Mutating a minibinder against a Marinifilaceae pyrophosphokinase

The starting design was a 63-residue minibinder that laid a sheet and flanking helices against a helical face of its target, 2-amino-4-hydroxy-6-hydroxymethyldihydropteridine pyrophosphokinase from Marinifilaceae. All structures and outcomes here were computed rather than measured, and real binding may differ.

Target: MAKVIFLIGGNLGDREQILKDSANYLEKDIGKVNQCSSIYETEPWGFEHELNFLNQVLAIETKLSPLEVLERTQSIEKIMGRIRKKNRYSERTIDIDILFYDSQIYHSDHLEIPHPRIQERMFALMPMNEILPDLVHPILNKTINELFNECQDKLEVKRFV

Starting binder: GEDEAFDILDENPDLTEEEIAELFMEYIPGAEAVTLDGVLYVRYIDDDGKILAIPIEWLKEAN

Modelled complex:
């Protein structure tokens, strides 16, 4: 069993329902959700036609390999994107990013683990710091809490619920 | 292509899982039906180059 850390996000339509549906798909097809952060809101920078982003971090236990996990997240995004396209009011799909797969460093044409530039993105660090402050980034050799405290991202992130 | 496969799927809500697999394999080059842990998937590379593995039951339920 491996522990996989996901960042899920959405900015159009019923954003809370989109996050809930994504978590349900992940649990059905990838593995049991062991930890779930609060939902965090990020205000759009200078553009008023988009809703604020909502982001949430999930920790999931799985038997799947890193590439198998990627295939499943991309399939969930495809299916959820198709449903939203069918409704005609969605311009934005759900984003499901793999942040970590245990302490592995995986690099291929299609998949980079840990996810690049986590240390630069408060919308990922804040929810991660809530549930996984002691997790060590295997490349940077710093805890999530250390990365959170060092982060210089100017984008304002606040708890949504 | 992928869009055509999904359009036909939408137009035909009573397809069986076997018929859905055959539909995707007919319209999407390289698509295959595979069973993983007792669940039937269609596996293919989409128009953006992403490798997908979609449980066929999700395709049936999306109708």
């Amino acid at each position: 069993m491996a522990k996989v850390i996901f960042l899920i996000g959405g900015n159009l339509g019923d954003r809370e329902q989109i996050l809930k549906d994504s978590a349900n798909y992940l649990e059905k097809d990838i593995g049991k959700v062991n930890q779930c952060s609060s939902i965090y809101e990020t205000e759009p920078w200078g553009f008023e036609h988009e809703l604020n982003f909502l982001n949430q971090v999930l920790a999931i236990e799985t038997k799947l390999s890193p590439l198998e996990v990627l295939e499943r997240t991309q399939s969930i995004e495809k299916i959820m994107g198709r449903i939203r396209k069918k409704n005609r009011y969605s311009e934005r799909t759900i984003d499901i990013d793999i942040l970590f797969y245990d302490s592995q460093i995986y690099h291929s044409d299609h998949l980079e683990i840990p996810h690049p530039r986590i240390q630069e993105r408060m919308f990922a660090l804040m929810p991660m710091n809530e549930i996984l402050p002691d997790l060590v980034h295997p490349i940077l050799n710093k805890t999530i809490n250390e990365l959170f405290n060092e982060c210089q991202d100017k984008l304002e992130v606040k708890r949504f619920v | 292509g992928e869009d055509e496969a999904f359009d036909i799927l939408d137009e035909n809500p009573d397809l069986t899982e076997e018929e859905i697999a055959e539909l995707f394999m007919e319209y999407i080059p390289g698509a295959e039906a595979v069973t993983l842990d007792g669940v039937l998937y269609v596996r293919y590379i989409d128009d953006d180059g992403k490798i997908l593995a979609i449980p066929i039951e999700w395709l049936k339920e999306a109708n």

The binder's third strand, K50 to I54, ran along the target's E71, Q74, S75, K78 and I79. Its second strand reached D29, E71, R72 and K78, its first helix faced K78 and R82, and its third helix met Y25, D29, I76 and K86. Each mutant was compared with the parent, the best design up to that point.

1. We began with A62→L in the binder's third helix, where alanine made a backbone hydrogen bond to the target's K86. The mutant ranked better and became the parent. Leucine reached the target's I79, probably covering a hydrophobic surface that alanine was too short to use.

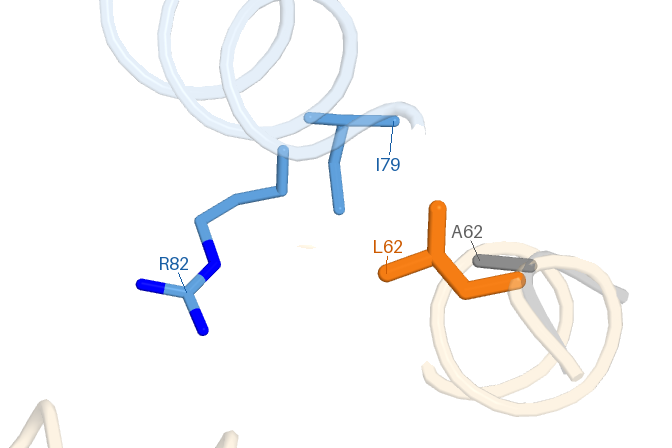
A62→L with the target's I79 and R82; in the close-ups, the old side chain is gray, the new one orange and target residues blue. These views use one predicted model apiece and draw its polar contacts as dashes; the discussion ignores those that don't recur across predictions.

2. A53→K changed a third-strand residue whose backbone hydrogen-bonded to the target's S75. It was predicted to weaken binding. That bond survived, but lysine put a positive charge near the target's R72, a likely source of repulsion, and the binder's Y41 lost its hydrogen bond to D29.

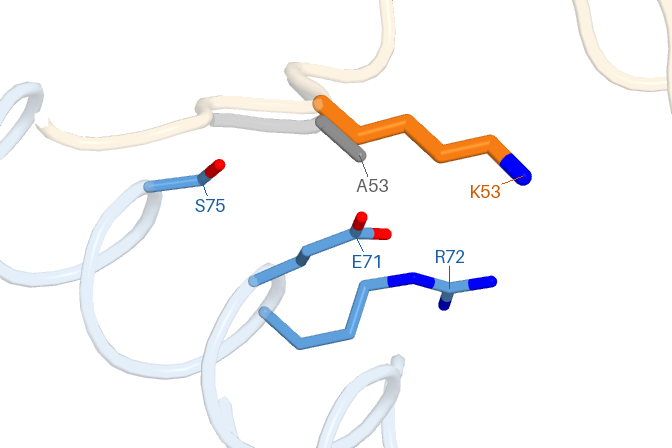
A53→K with the target's E71, R72 and S75.

3. A53→V replaced the same alanine, bonded through its backbone to the target's S75. This was a predicted gain, and we carried it forward. Valine kept the bond and added contact with the target's E71. Small, uncharged and well suited to strands, it plausibly filled the space without crowding it.

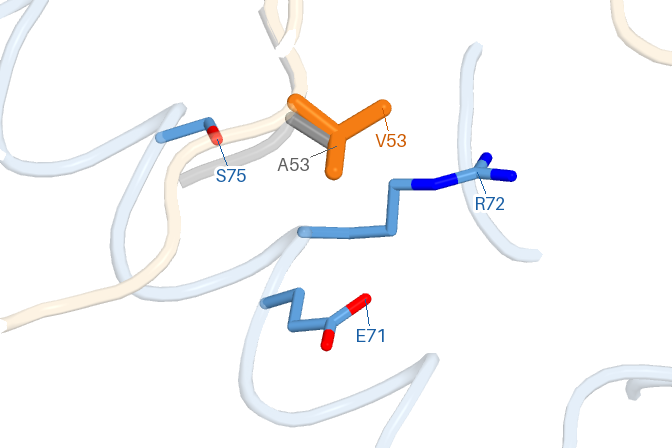
A53→V with the target's E71, R72 and S75.

4. In the first helix, E2→Q removed the charge from a glutamate that lay against the target's K78 in a salt bridge. The mutation was expected to hurt. Glutamine offered K78 only a hydrogen bond, and the binder's D3 and D46 lost their bridges to R82 and K78. This positive patch seemed to prefer an acid here.

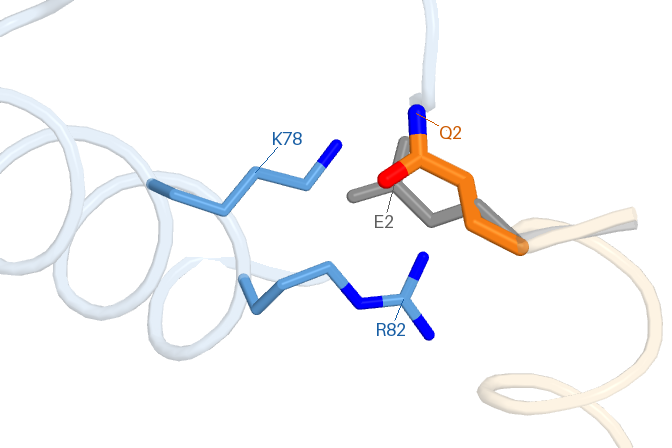
E2→Q with the target's K78 and R82.

5. K50→L altered a third-strand lysine resting against the target's Q74. The mutant ranked about level, so the parent stayed. Leucine made the same contact, suggesting that the charge contributed little.

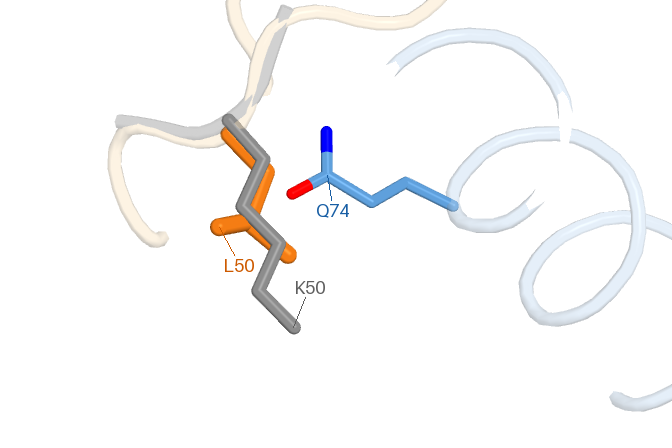
K50→L with the target's Q74.

6. L52→Y put an aromatic ring in place of the third-strand leucine lying against the target's Q74 and K78. It was predicted to impair binding. Tyrosine touched the same residues, but the binder's D46 lost K78 and E2 no longer nestled against it. The ring may have crowded its neighbors.

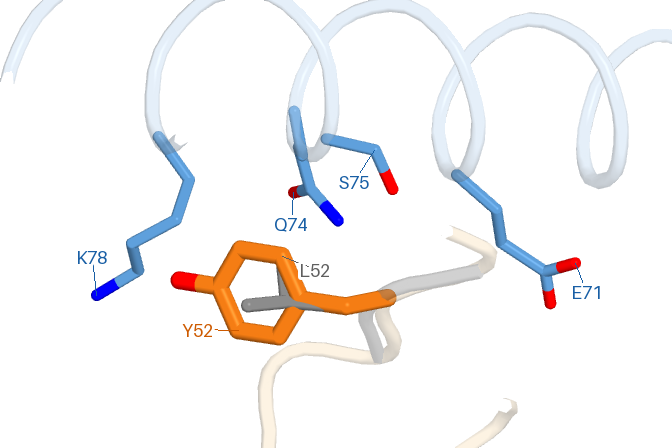
L52→Y with the target's E71, Q74, S75 and K78.

7. F6→E exchanged a first-helix phenylalanine, which leaned on the target's R82, for an acid. The predicted loss was large. Glutamate still touched R82 but formed no salt bridge, and the binder's D3 lost its own bridge there. An opposite charge apparently could not replace a broad ring against arginine.

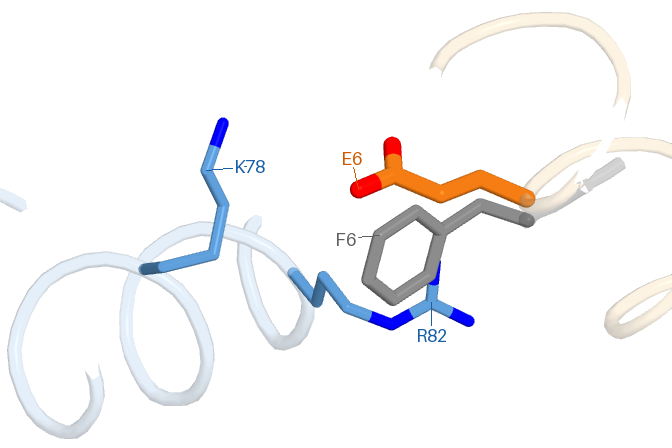
F6→E with the target's K78 and R82.

8. E2→D shortened the acid paired with the target's K78. Predicted binding was essentially unchanged, and we kept glutamate. Aspartate preserved the salt bridge, so charge seemed to matter more than length. The binder's D46 let go of K78 here too, so that loss alone need not explain a poorer ranking.

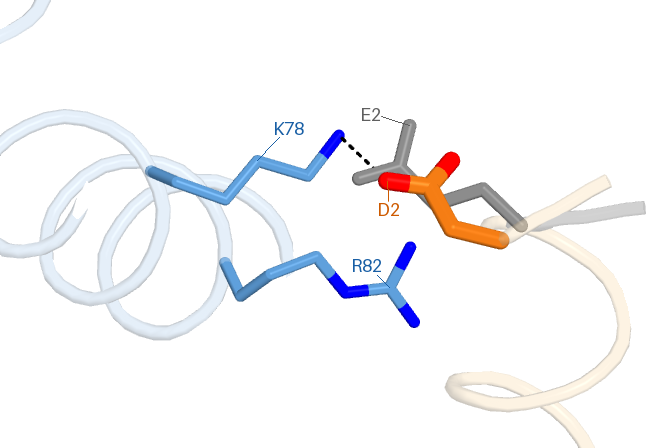
E2→D with the target's K78 and R82.

9. V53→L enlarged the valine that touched the target's E71 and hydrogen-bonded to S75. The mutant ranked worse. Leucine kept the backbone bond but shifted from E71 to R72, while the binder's Y41 lost its close fit against D29. Like lysine, it may have been too long for this spot.

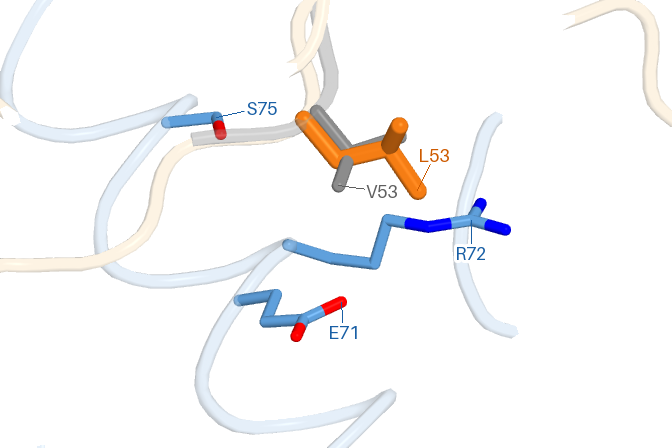
V53→L with the target's E71, R72 and S75.

10. On the second strand, D46→M replaced an aspartate that sat against the target's K78 in a salt bridge. This was expected to hurt. Methionine only grazed K78, and the binder's E2 fitted less closely against that lysine. Removing an acid from beside K78 was a plausible cause.

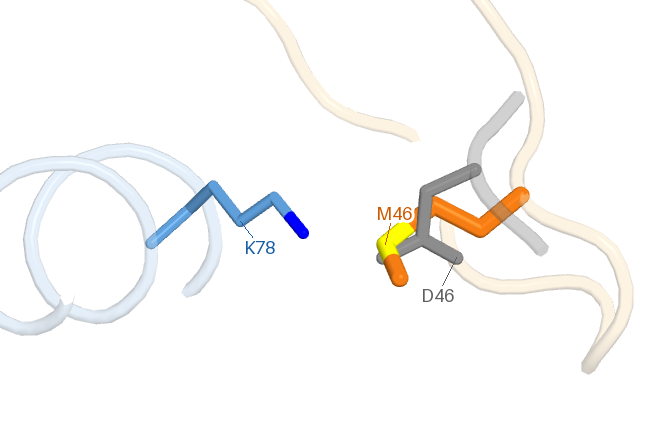
D46→M with the target's K78.

11. L52→V trimmed the leucine that spanned the target's Q74 and K78. The result was a predicted loss. Valine touched Q74 and S75 but no longer K78, probably being too short to reach the lysine's hydrocarbon stem.

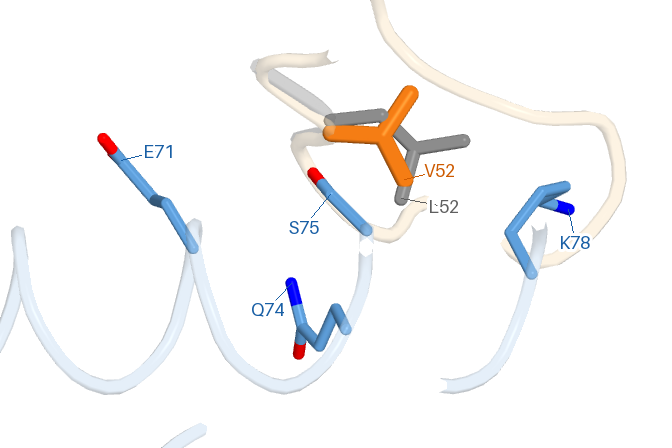
L52→V with the target's E71, Q74, S75 and K78.

12. D10→F changed a first-helix aspartate that had initially paired with the target's R82 but in this parent only brushed K86. It ranked about the same and was not kept. The ring settled against R82 and K86, and the binder's E2 gained a bridge to R82. The contacts did not explain why this brought no benefit.

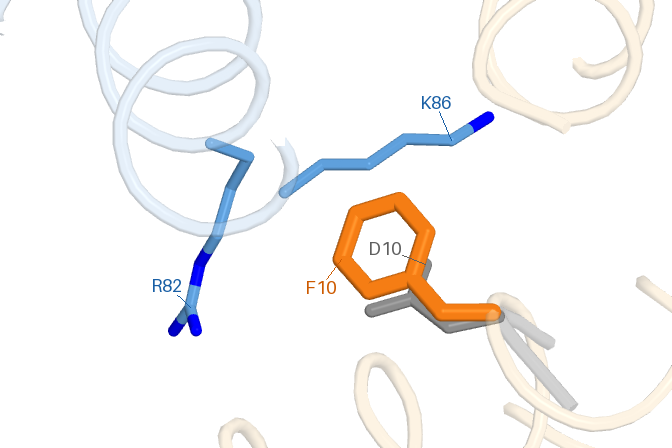
D10→F with the target's R82 and K86.

13. L52→K introduced a positive charge where leucine met the target's Q74 and K78. Binding was predicted to weaken sharply. Lysine touched only Q74, the binder's D46 lost K78, and D3 switched from R82 to K78. Burying a charge so near the target's own lysine probably disrupted the patch.

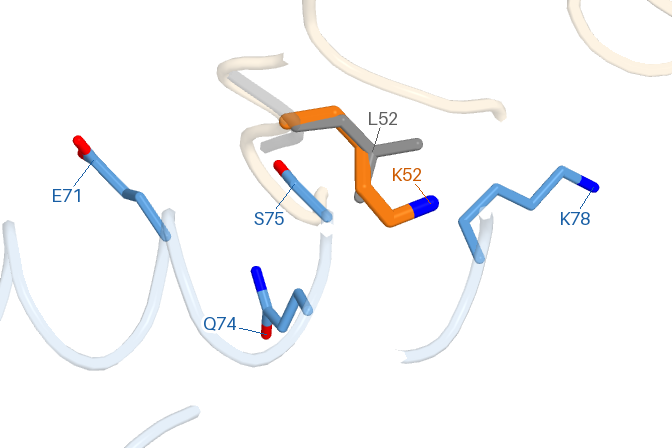
L52→K with the target's E71, Q74, S75 and K78.

14. F6→Q put a neutral, polar side chain in place of the ring against the target's R82. The mutant ranked far worse. Glutamine hardly reached R82, and the binder's E2 and Y41 loosened against K78 and D29. With glutamate also costly, the missing ring was the likely common cause.

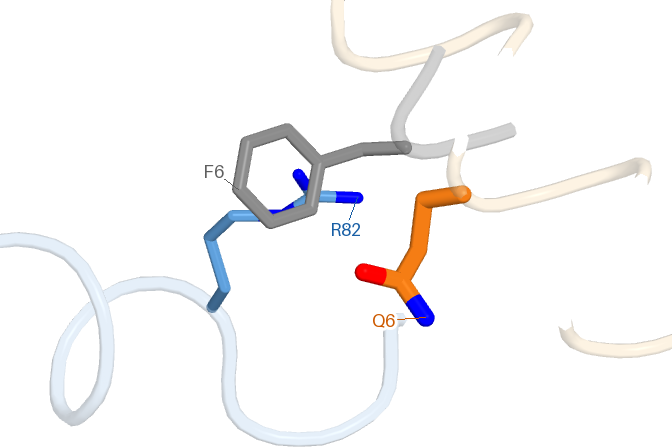
F6→Q with the target's R82.

15. Y41→R replaced a second-strand tyrosine that touched and hydrogen-bonded to the target's D29 and R72. It was predicted to strengthen binding, and this mutant became the parent. Arginine formed a salt bridge with D29 while still lying against the like-charged R72. The binder's D37 now paired with R72, perhaps offsetting the repulsion, and W58 gained contact with I79.

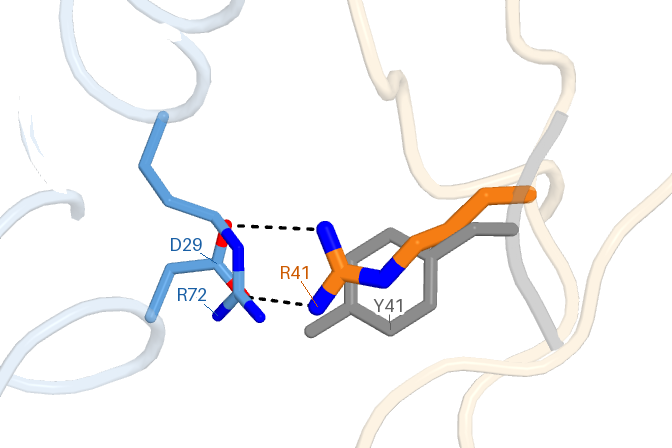
Y41→R with the target's D29 and R72.

16. D3→K reversed the charge of a first-helix aspartate bridging to the target's R82 and K85. It was expected neither to help nor to hurt, and aspartate stayed. Lysine found no lasting contact, so those bridges may have been worth little, as is common in solvent-exposed positions.

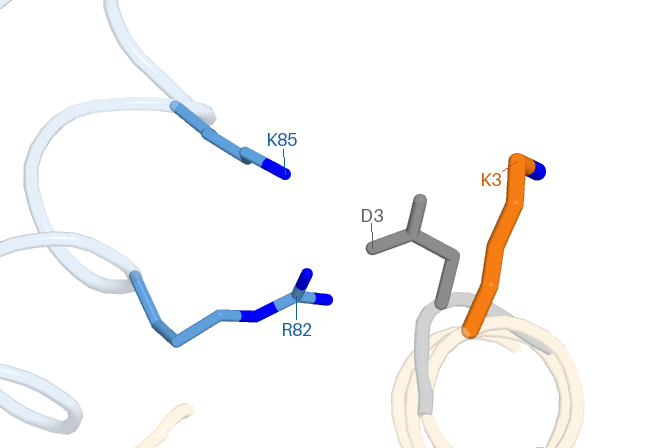
D3→K with the target's R82 and K85.

17. N63→D placed an acid at the binder's C-terminus, where asparagine only skimmed the target's K86. The ranking held steady, and we left the parent alone. Aspartate made equally slight contact, probably too loose for its charge to count.

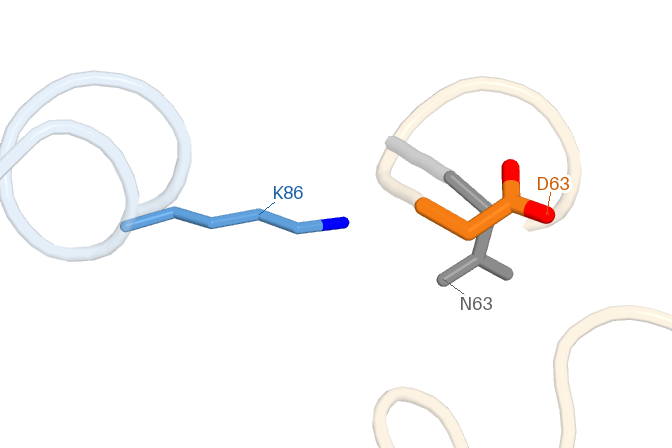
N63→D with the target's K86.

18. D3→E lengthened the acid paired with the target's R82 and K85. There was no clear predicted gain or loss, and the mutation was set aside. Glutamate kept the bridges, again suggesting a tolerant position.

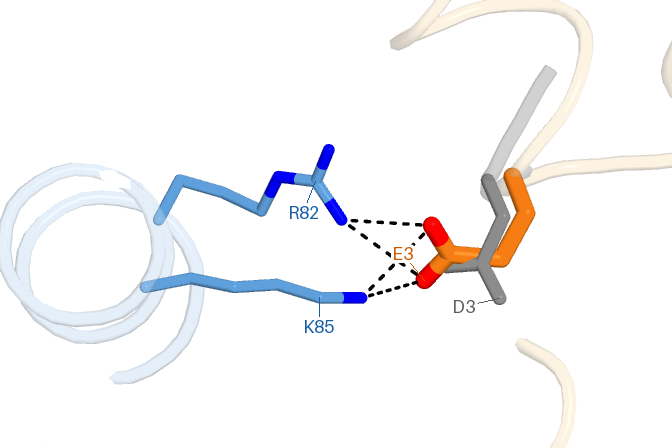
D3→E with the target's R82 and K85.

19. K50→Q substituted an amide for the lysine against the target's Q74. The mutant ranked alongside the parent, which we retained. Glutamine kept the contact, as leucine had, so this position appeared undemanding.

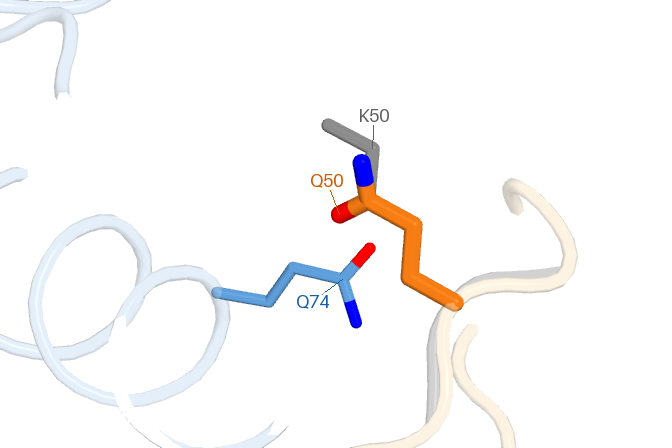
K50→Q with the target's Q74.

The best design overall combined A62→L, A53→V and Y41→R. It ranked far better than the start, and its interface was predicted with confidence. In that structure, the binder's L62 touched the target's I79 and I83 and bonded through its backbone to K86.

Final binder: GEDEAFDILDENPDLTEEEIAELFMEYIPGAEAVTLDGVLRVRYIDDDGKILVIPIEWLKELN

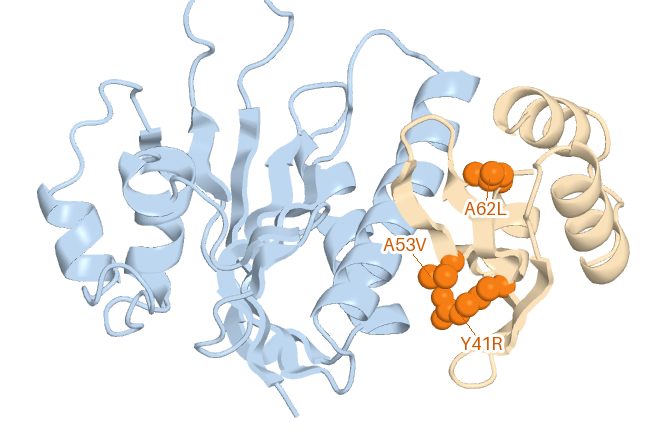
The final complex, with the target pale blue, the binder pale orange and side chains that differ from the start as orange spheres.

What did this target want? The predictions favored shape at the center: leucine at binder position 52 against the target's Q74 and K78, compact valine at 53 beside E71 and R72, and phenylalanine at 6 against R82. They also favored leucine at 62, joining the binder's I54 and W58, which were never varied, around the target's I79.

For charges, the predictions favored acids at binder positions 2 and 46 facing the target's K78, and arginine at 41 facing D29, with the binder's D37 nearby to meet R72. Binder positions 3, 10, 50 and 63 tolerated the substitutions tried. The changes to avoid were a polar residue at 6 or lysine at 52 above all, then a larger or smaller residue at 52, a long side chain at 53, and neutralizing the acids beside K78.